A binder for this site on bacterial RNA pyrophosphohydrolase has to cover nonpolar side chains spread over helices and strands while accommodating the lysine and arginines beside them. The candidate is a 75-residue minibinder. Every structure and every verdict on binding here is computed, and none is measured.

Target sequence: MPVRNSAKALVLHDGKILVNRCVSRFGDYYALPGGGQDEGETLTEAVRRELLEETGHLVTPVRLSGVYERICQNREGGLSHKVYFVFLCRLDDQEQLVPTEQDRFQVGMEWVDVKELRRKNLFPRAIRDNLPGLIGFGETLFLGSEREK

Starting binder: DIGWDLLEIALENSKELSKLLDKGKSDDEKQAELIKFMKEKGESDEHIEVIKDKAFAKYFIGLLKFINASGGESV

The two are predicted to dock like this:
């Protein structure tokens, strides 16, 4: 199985971060918006495209704040190997774009106060545990590698 | 956690601090103003000690600018 790149966004606006509320059989959790990098696409192009598709927002990536690697065994015994690239993003001034696809892009999306995120079930845990450093204007953080069965 | 504490300080004070950290000041002047501000607000010695590191102060000032631009009126 190929190694896949995923571009994720930390979008900060008015002290809030845009997160996707997800429901699983183990309970509710939050995740950063974003997704897989397409062939021929830069990482910053991928994060902008994914945010527009998922949320209807245009964002400007301002820096690569973190990188995280996850290797796990999928249900069929193969490997799922992803490298996550987390970009700190600014919400563009012209955020009010086409509203007609709101059902697809607005399901599960929430603006959550950064201070409240300390107590939320944000995944992956490496991102939640390092959120202040990912937002801070420091060096890009390598958050480590996780290997799961 | 000191990282969360510093982030909260930046979020709560970005507008006031952005006025103190005007682009006409040197990095050393900005660091000194930031330390003075934190002392006047009664911030802990632990938090102030971190800001005395010039590299960190520069990152923290960048964070303040980003927060202010991301939540405020455009300049």
């Amino acid at each position: 199985m190929p190694v896949r790149n995923s571009a994720k966004a930390l979008v900060l606006h008015d002290g809030k971060i845009l997160v996707n509320r997800c429901v699983s059989r183990f309970g509710d959790y939050y995740a950063l918006p974003g997704g897989g990098q397409d062939e021929g696409e830069t990482l910053t192009e991928a994060v902008r495209r994914e945010l527009l598709e998922e949320t209807g927002h245009l964002v400007t990536p301002v820096r690569l704040s973190g990188v995280y690697e996850r290797i796990c065994q999928n249900r069929e015994g193969g490997l799922s190997h992803k490298v996550y690239f987390v970009f700190l993003c600014r919400l563009d001034d012209q955020e009010q774009l086409v509203p007609t696809e709101q059902d697809r892009f607005q399901v599960g999306m929430e603006w959550v106060d950064v201070k409240e995120l300390r107590r939320k079930n944000l995944f992956p845990r490496a991102i939640r545990d390092n959120l202040p450093g990912l937002i801070g204007f420091g060096e890009t953080l390598f958050l480590g590698s996780e290997r799961e069965k | 956690d000191i990282g969360w504490d510093l982030l909260e300080i930046a979020l709560e004070n970005s507008k006031e601090l952005s006025k103190l950290l005007d682009k006409g000041k040197s990095d050393d002047e900005k660091q000194a103003e930031l330390i003075k501000f934190m002392k006047e607000k009664g911030e802990s010695d632990e938090h102030i000690e971190v800001i005395k590191d010039k590299a960190f102060a520069k990152y923290f000032i960048g964070l303040l600018k980003f927060i202010n631009a991301s939540g405020g009126e455009s300049v």

Initially, the binder's first helix lies against the target's Val114, Lys115, Arg118 and Pro132, and its fourth helix reaches from the target's Phe137 to Leu12 and Leu88. Replacements are always in the binder, and the residues they touch are the target's.

The first step changes isoleucine 67 to tyrosine, at a fourth-helix position that grazes the target's Leu12. The replacement is predicted to impair binding severely. No reliable pose emerges, so poor accommodation of the larger ring is only a guess.

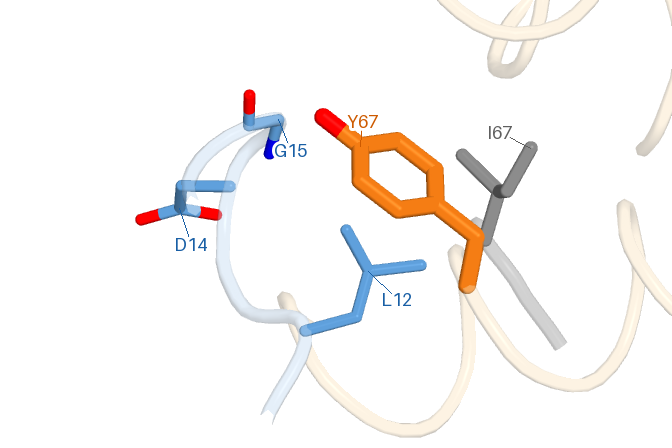
Isoleucine 67 (gray) to tyrosine (orange), with the target's Leu12, Asp14 and Gly15 in blue. These views use one predicted model apiece and draw its polar contacts as dashes; the text counts only contacts that most of the models share.

Next comes glycine 62 to serine, in the same helix, where glycine only brushes the target's Phe137. The calculation favors it, making this the best design so far. Serine holds no steady contact, so any benefit may lie within the binder's helix.

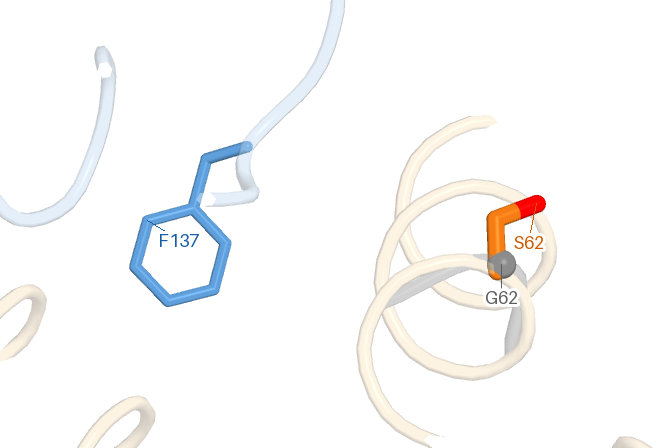
Glycine 62 to serine, beside the target's Phe137.

The following step combines alanine 55 to lysine, serine 62 to glycine and alanine 69 to leucine. Of the old fourth-helix residues, only Ala69 touches the target, lightly, at Arg90. The combination is expected to enhance affinity and is carried forward, displacing the serine. Lys55 rests on the target's Phe137 and Leu69 on its Val62, while the binder's Asp1 and Asp5 engage Arg118. Wider nonpolar coverage may help, but no replacement can be credited alone.

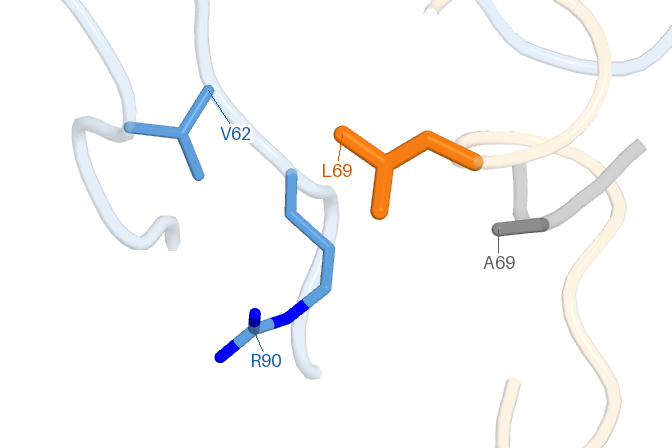
Alanine 69 to leucine, with the target's Val62 and Arg90.

Isoleucine 67 to valine shortens a side chain that now packs against the target's Leu12. The result is far inferior by the score. Valine still reaches Leu12, so the contacts leave the loss unexplained, though with the tyrosine result it suggests a narrow size preference.

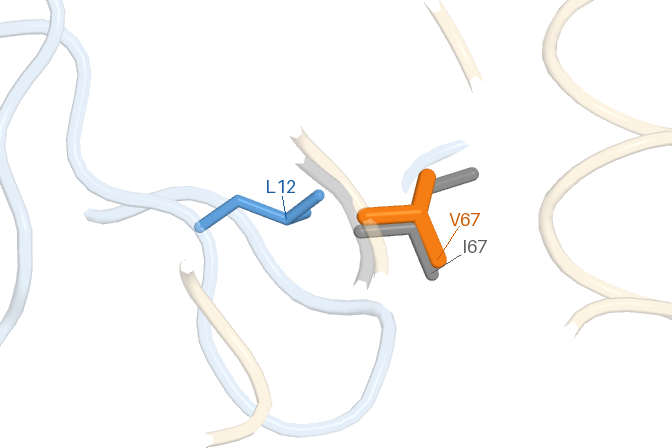
Isoleucine 67 to valine, next to the target's Leu12.

Leucine 69 to lysine puts a charge where leucine meets the target's Val62. This is predicted to be harmful. Lysine only skims Arg90, the pose shifts, and the binder's Asp1 and Asp5 release Arg118. Losing leucine's nonpolar fit is a plausible cause.

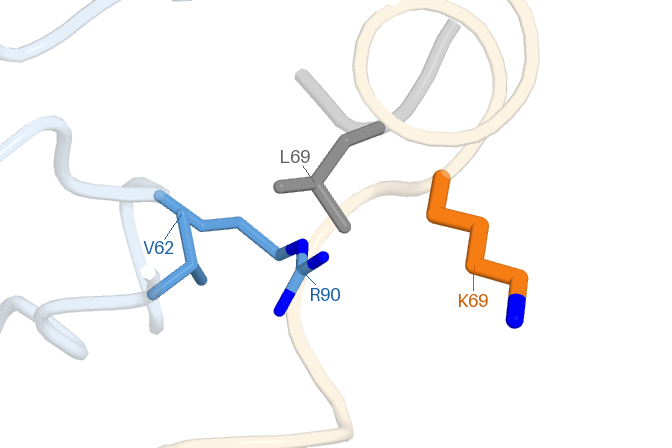
Leucine 69 to lysine, with the target's Val62 and Arg90.

Another step joins aspartate 1 to glutamate, tryptophan 4 to tyrosine and tyrosine 59 to glutamate. On the target, Asp1's backbone hydrogen-bonds to Arg118, Trp4 covers Val114, Arg118, Leu131 and Pro132, and Tyr59 covers Pro132, Gly136 and Phe137. The calculation strongly disfavors the set. In a shifted pose, Glu1 loses the hydrogen bond, Tyr4 misses Val114 and Leu131, and Glu59 lies on Phe137 and Gly138. A smaller ring and a charge on nonpolar surface could both contribute.

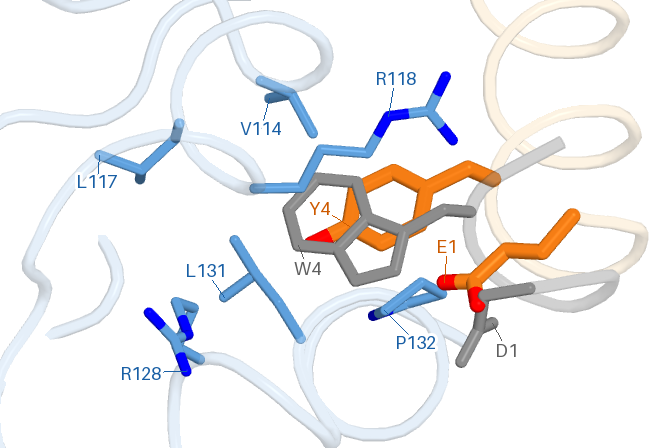
Tryptophan 4 to tyrosine and aspartate 1 to glutamate, near the target's Val114, Arg118, Leu131 and Pro132.

In the first helix, leucine 11 to phenylalanine enlarges a side chain resting on the target's Val114. Affinity is expected to fall sharply. The ring keeps Val114 and adds Gly15, but the binder's Ile67 leaves Leu12, suggesting that the bulk disturbs nearby packing.

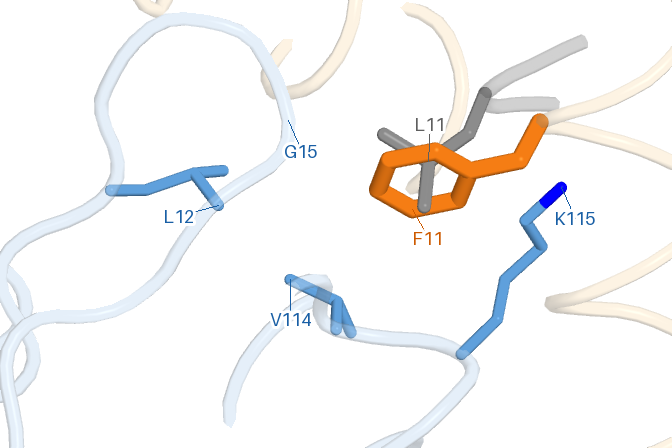
Leucine 11 to phenylalanine, with the target's Gly15 and Val114.

Leucine 69 to isoleucine moves the branch point of the side chain on the target's Val62. This design is inferior by the score. Isoleucine finds no lasting partner, so leucine's shape and reach probably matter as well as its nonpolar character.

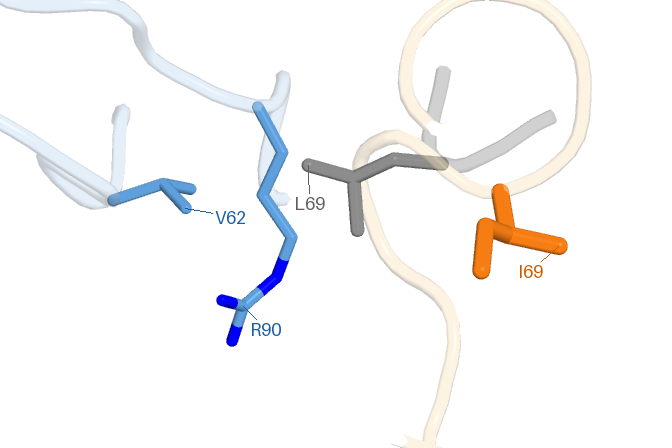
Leucine 69 to isoleucine, near the target's Val62 and Arg90.

Phenylalanine 66 to lysine replaces a fourth-helix ring seated among the target's Leu12, Leu88, Cys89 and Ile135. A large loss of affinity is predicted. Lysine retains Leu88 and Ile135 but brings its positive charge near Arg63, likely adding repulsion to poorer filling of the patch.

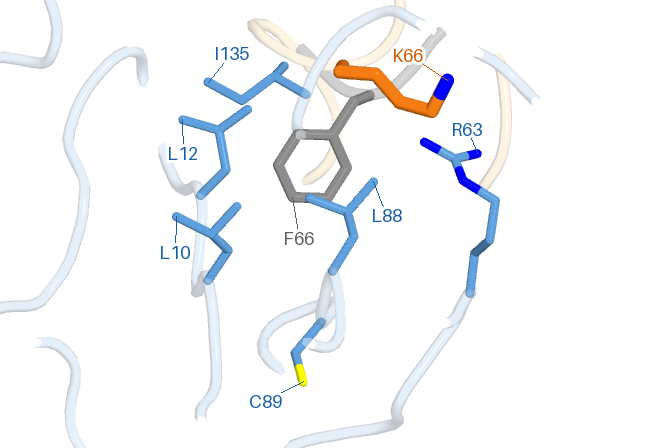
Phenylalanine 66 to lysine, with the target's Leu12, Arg63, Leu88 and Ile135.

Glutamate 8 to lysine reverses a first-helix charge that lies against the target's Lys115 and forms a salt bridge with its Arg118. The calculation disfavors the reversal. Lysine still touches Lys115, but the bridge is gone, as is the binder's Asp1 hydrogen bond. This basic patch appears to prefer an acid.

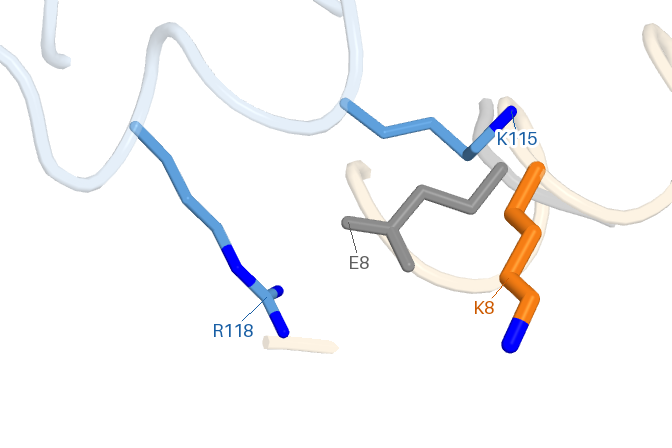
Glutamate 8 to lysine, facing the target's Lys115 and Arg118.

Tyrosine 59 to methionine exchanges the ring on the target's Pro132, Gly136 and Phe137 for a flexible chain. It is predicted to improve binding and becomes the best design so far. Methionine keeps these partners, and the binder's Trp4 gains a hydrogen bond to the backbone of Arg128. A pliable nonpolar chain may let both helices settle more closely.

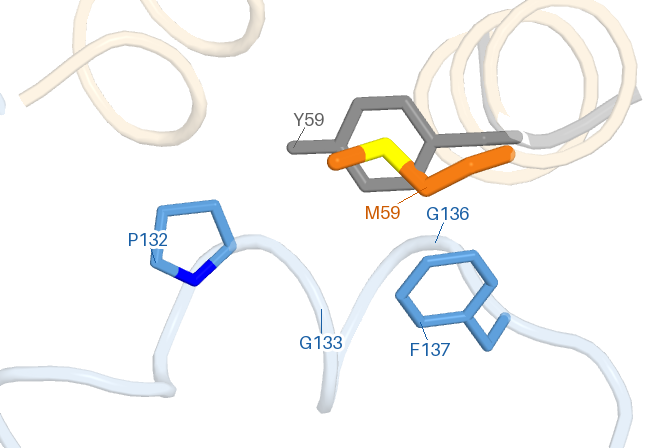
Tyrosine 59 to methionine, against the target's Pro132, Gly136 and Phe137.

Phenylalanine 66 to leucine puts a smaller nonpolar group on the target's Leu12, Leu88, Cys89 and Ile135. The replacement is predicted to be very harmful. Leucine trades Cys89 and Ile135 for Arg90, and the pose moves, breaking first-helix bonds to Arg118 and Arg128. Like lysine, it seems unable to span the patch as the ring does.

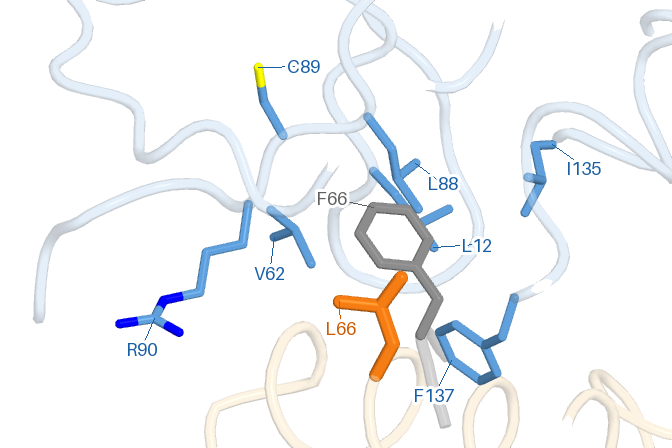
Phenylalanine 66 to leucine, among the target's Leu12, Leu88, Cys89, Arg90 and Ile135.

Glutamate 12 to tyrosine alters the first-helix acid paired with the target's Lys115. The calculation finds it about neutral, and glutamate stays. Tyrosine makes no steady contact, which suggests that this salt bridge contributes little.

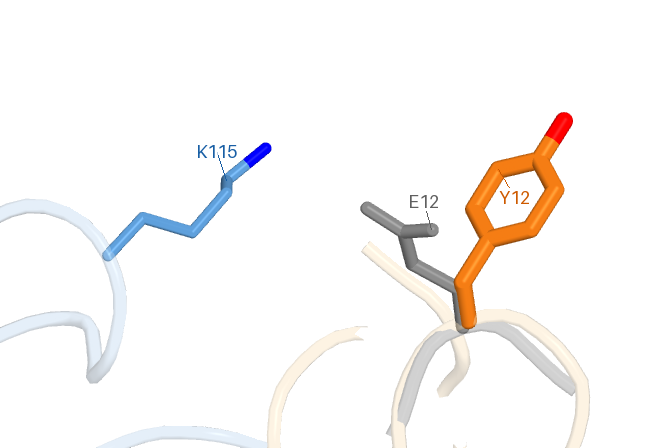
Glutamate 12 to tyrosine, beside the target's Lys115.

One step then makes aspartate 5 to valine, glutamate 8 to proline and leucine 11 to arginine. Both acids pair with the target's Arg118, Glu8 also touches Lys115, and Leu11 rests on Val114. Together the replacements are expected to reduce affinity greatly. Arg11 gains a salt bridge with the target's Asp113, but both bridges to Arg118 vanish, and proline may distort the helix. Their separate effects are unknown.

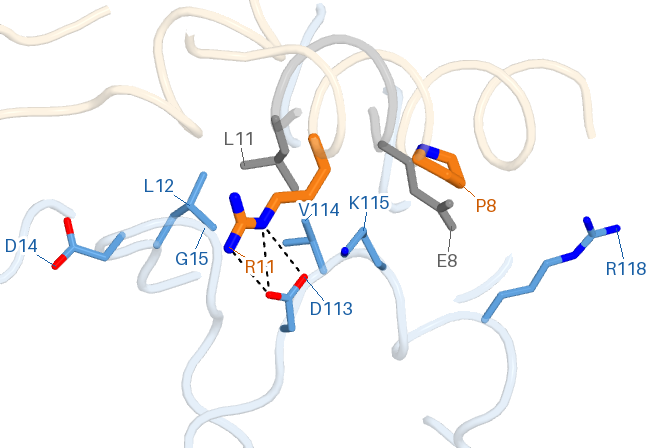
Leucine 11 to arginine and glutamate 8 to proline, with the target's Asp113, Val114, Lys115 and Arg118.

Aspartate 1 to lysine changes the terminal residue whose backbone hydrogen-bonds to the target's Arg118. The outcome is much inferior by the score. That bond survives, although the binder's Met59 leaves Pro132. Positive charge near the arginine may be responsible, but the contacts do not establish this.

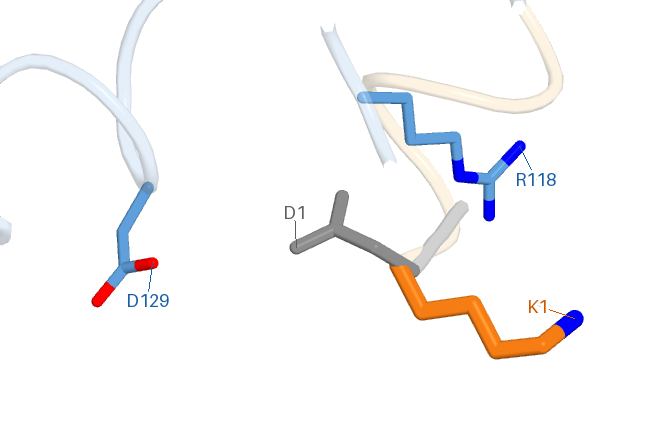
Aspartate 1 to lysine, near the target's Arg118 and Asp129.

Glycine 3 to methionine adds a side chain where the first helix grazes the target's Pro132. It is heavily disfavored by the calculation. Met3 packs on Pro132 while the binder's Met59 loses it, so the two may compete for space.

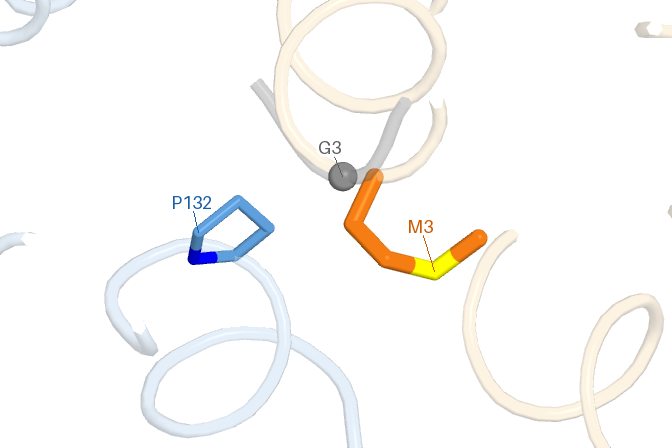
Glycine 3 to methionine, at the target's Pro132.

The best design overall carries alanine 55 to lysine, tyrosine 59 to methionine and alanine 69 to leucine. It is predicted to bind far better than the start, with a confidently modelled interface.

Final binder: DIGWDLLEIALENSKELSKLLDKGKSDDEKQAELIKFMKEKGESDEHIEVIKDKKFAKMFIGLLKFINLSGGESV

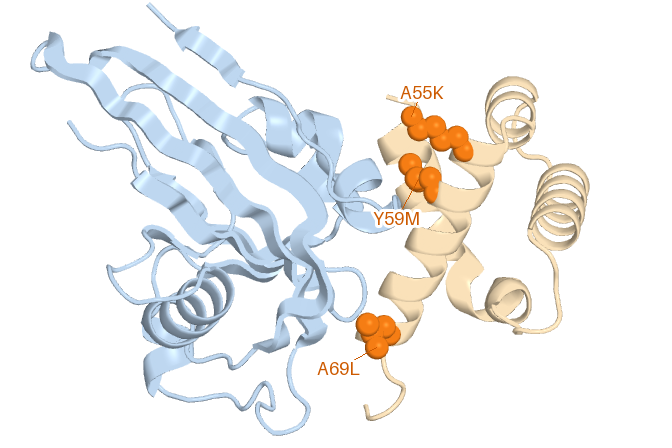
The final complex, with the target pale blue, the binder pale orange and side chains that differ from the start as orange spheres.

The predictions favor closely fitted nonpolar side chains on the binder: phenylalanine at 66 for the target's Leu12, Leu88, Cys89 and Ile135, methionine at 59 for its Pro132 and Phe137, isoleucine at 67 near its Leu12, and leucine at 11 for its Val114. Leucine is preferred at 69, where it ends up against the target's Arg90. The binder's Trp4, Leu7, Lys55, Leu63 and Ser70 also carry the modelled interface, though none is tested alone.

Around the target's Arg118, the predictions favor acids at binder positions 1 and 8, with the binder's Asp5 adding a salt bridge, while position 12 tolerates losing its charge. They disfavor lysine at 1, 8, 66 and 69, extra bulk at 3, 11 and 67, and smaller side chains at 66 and 67.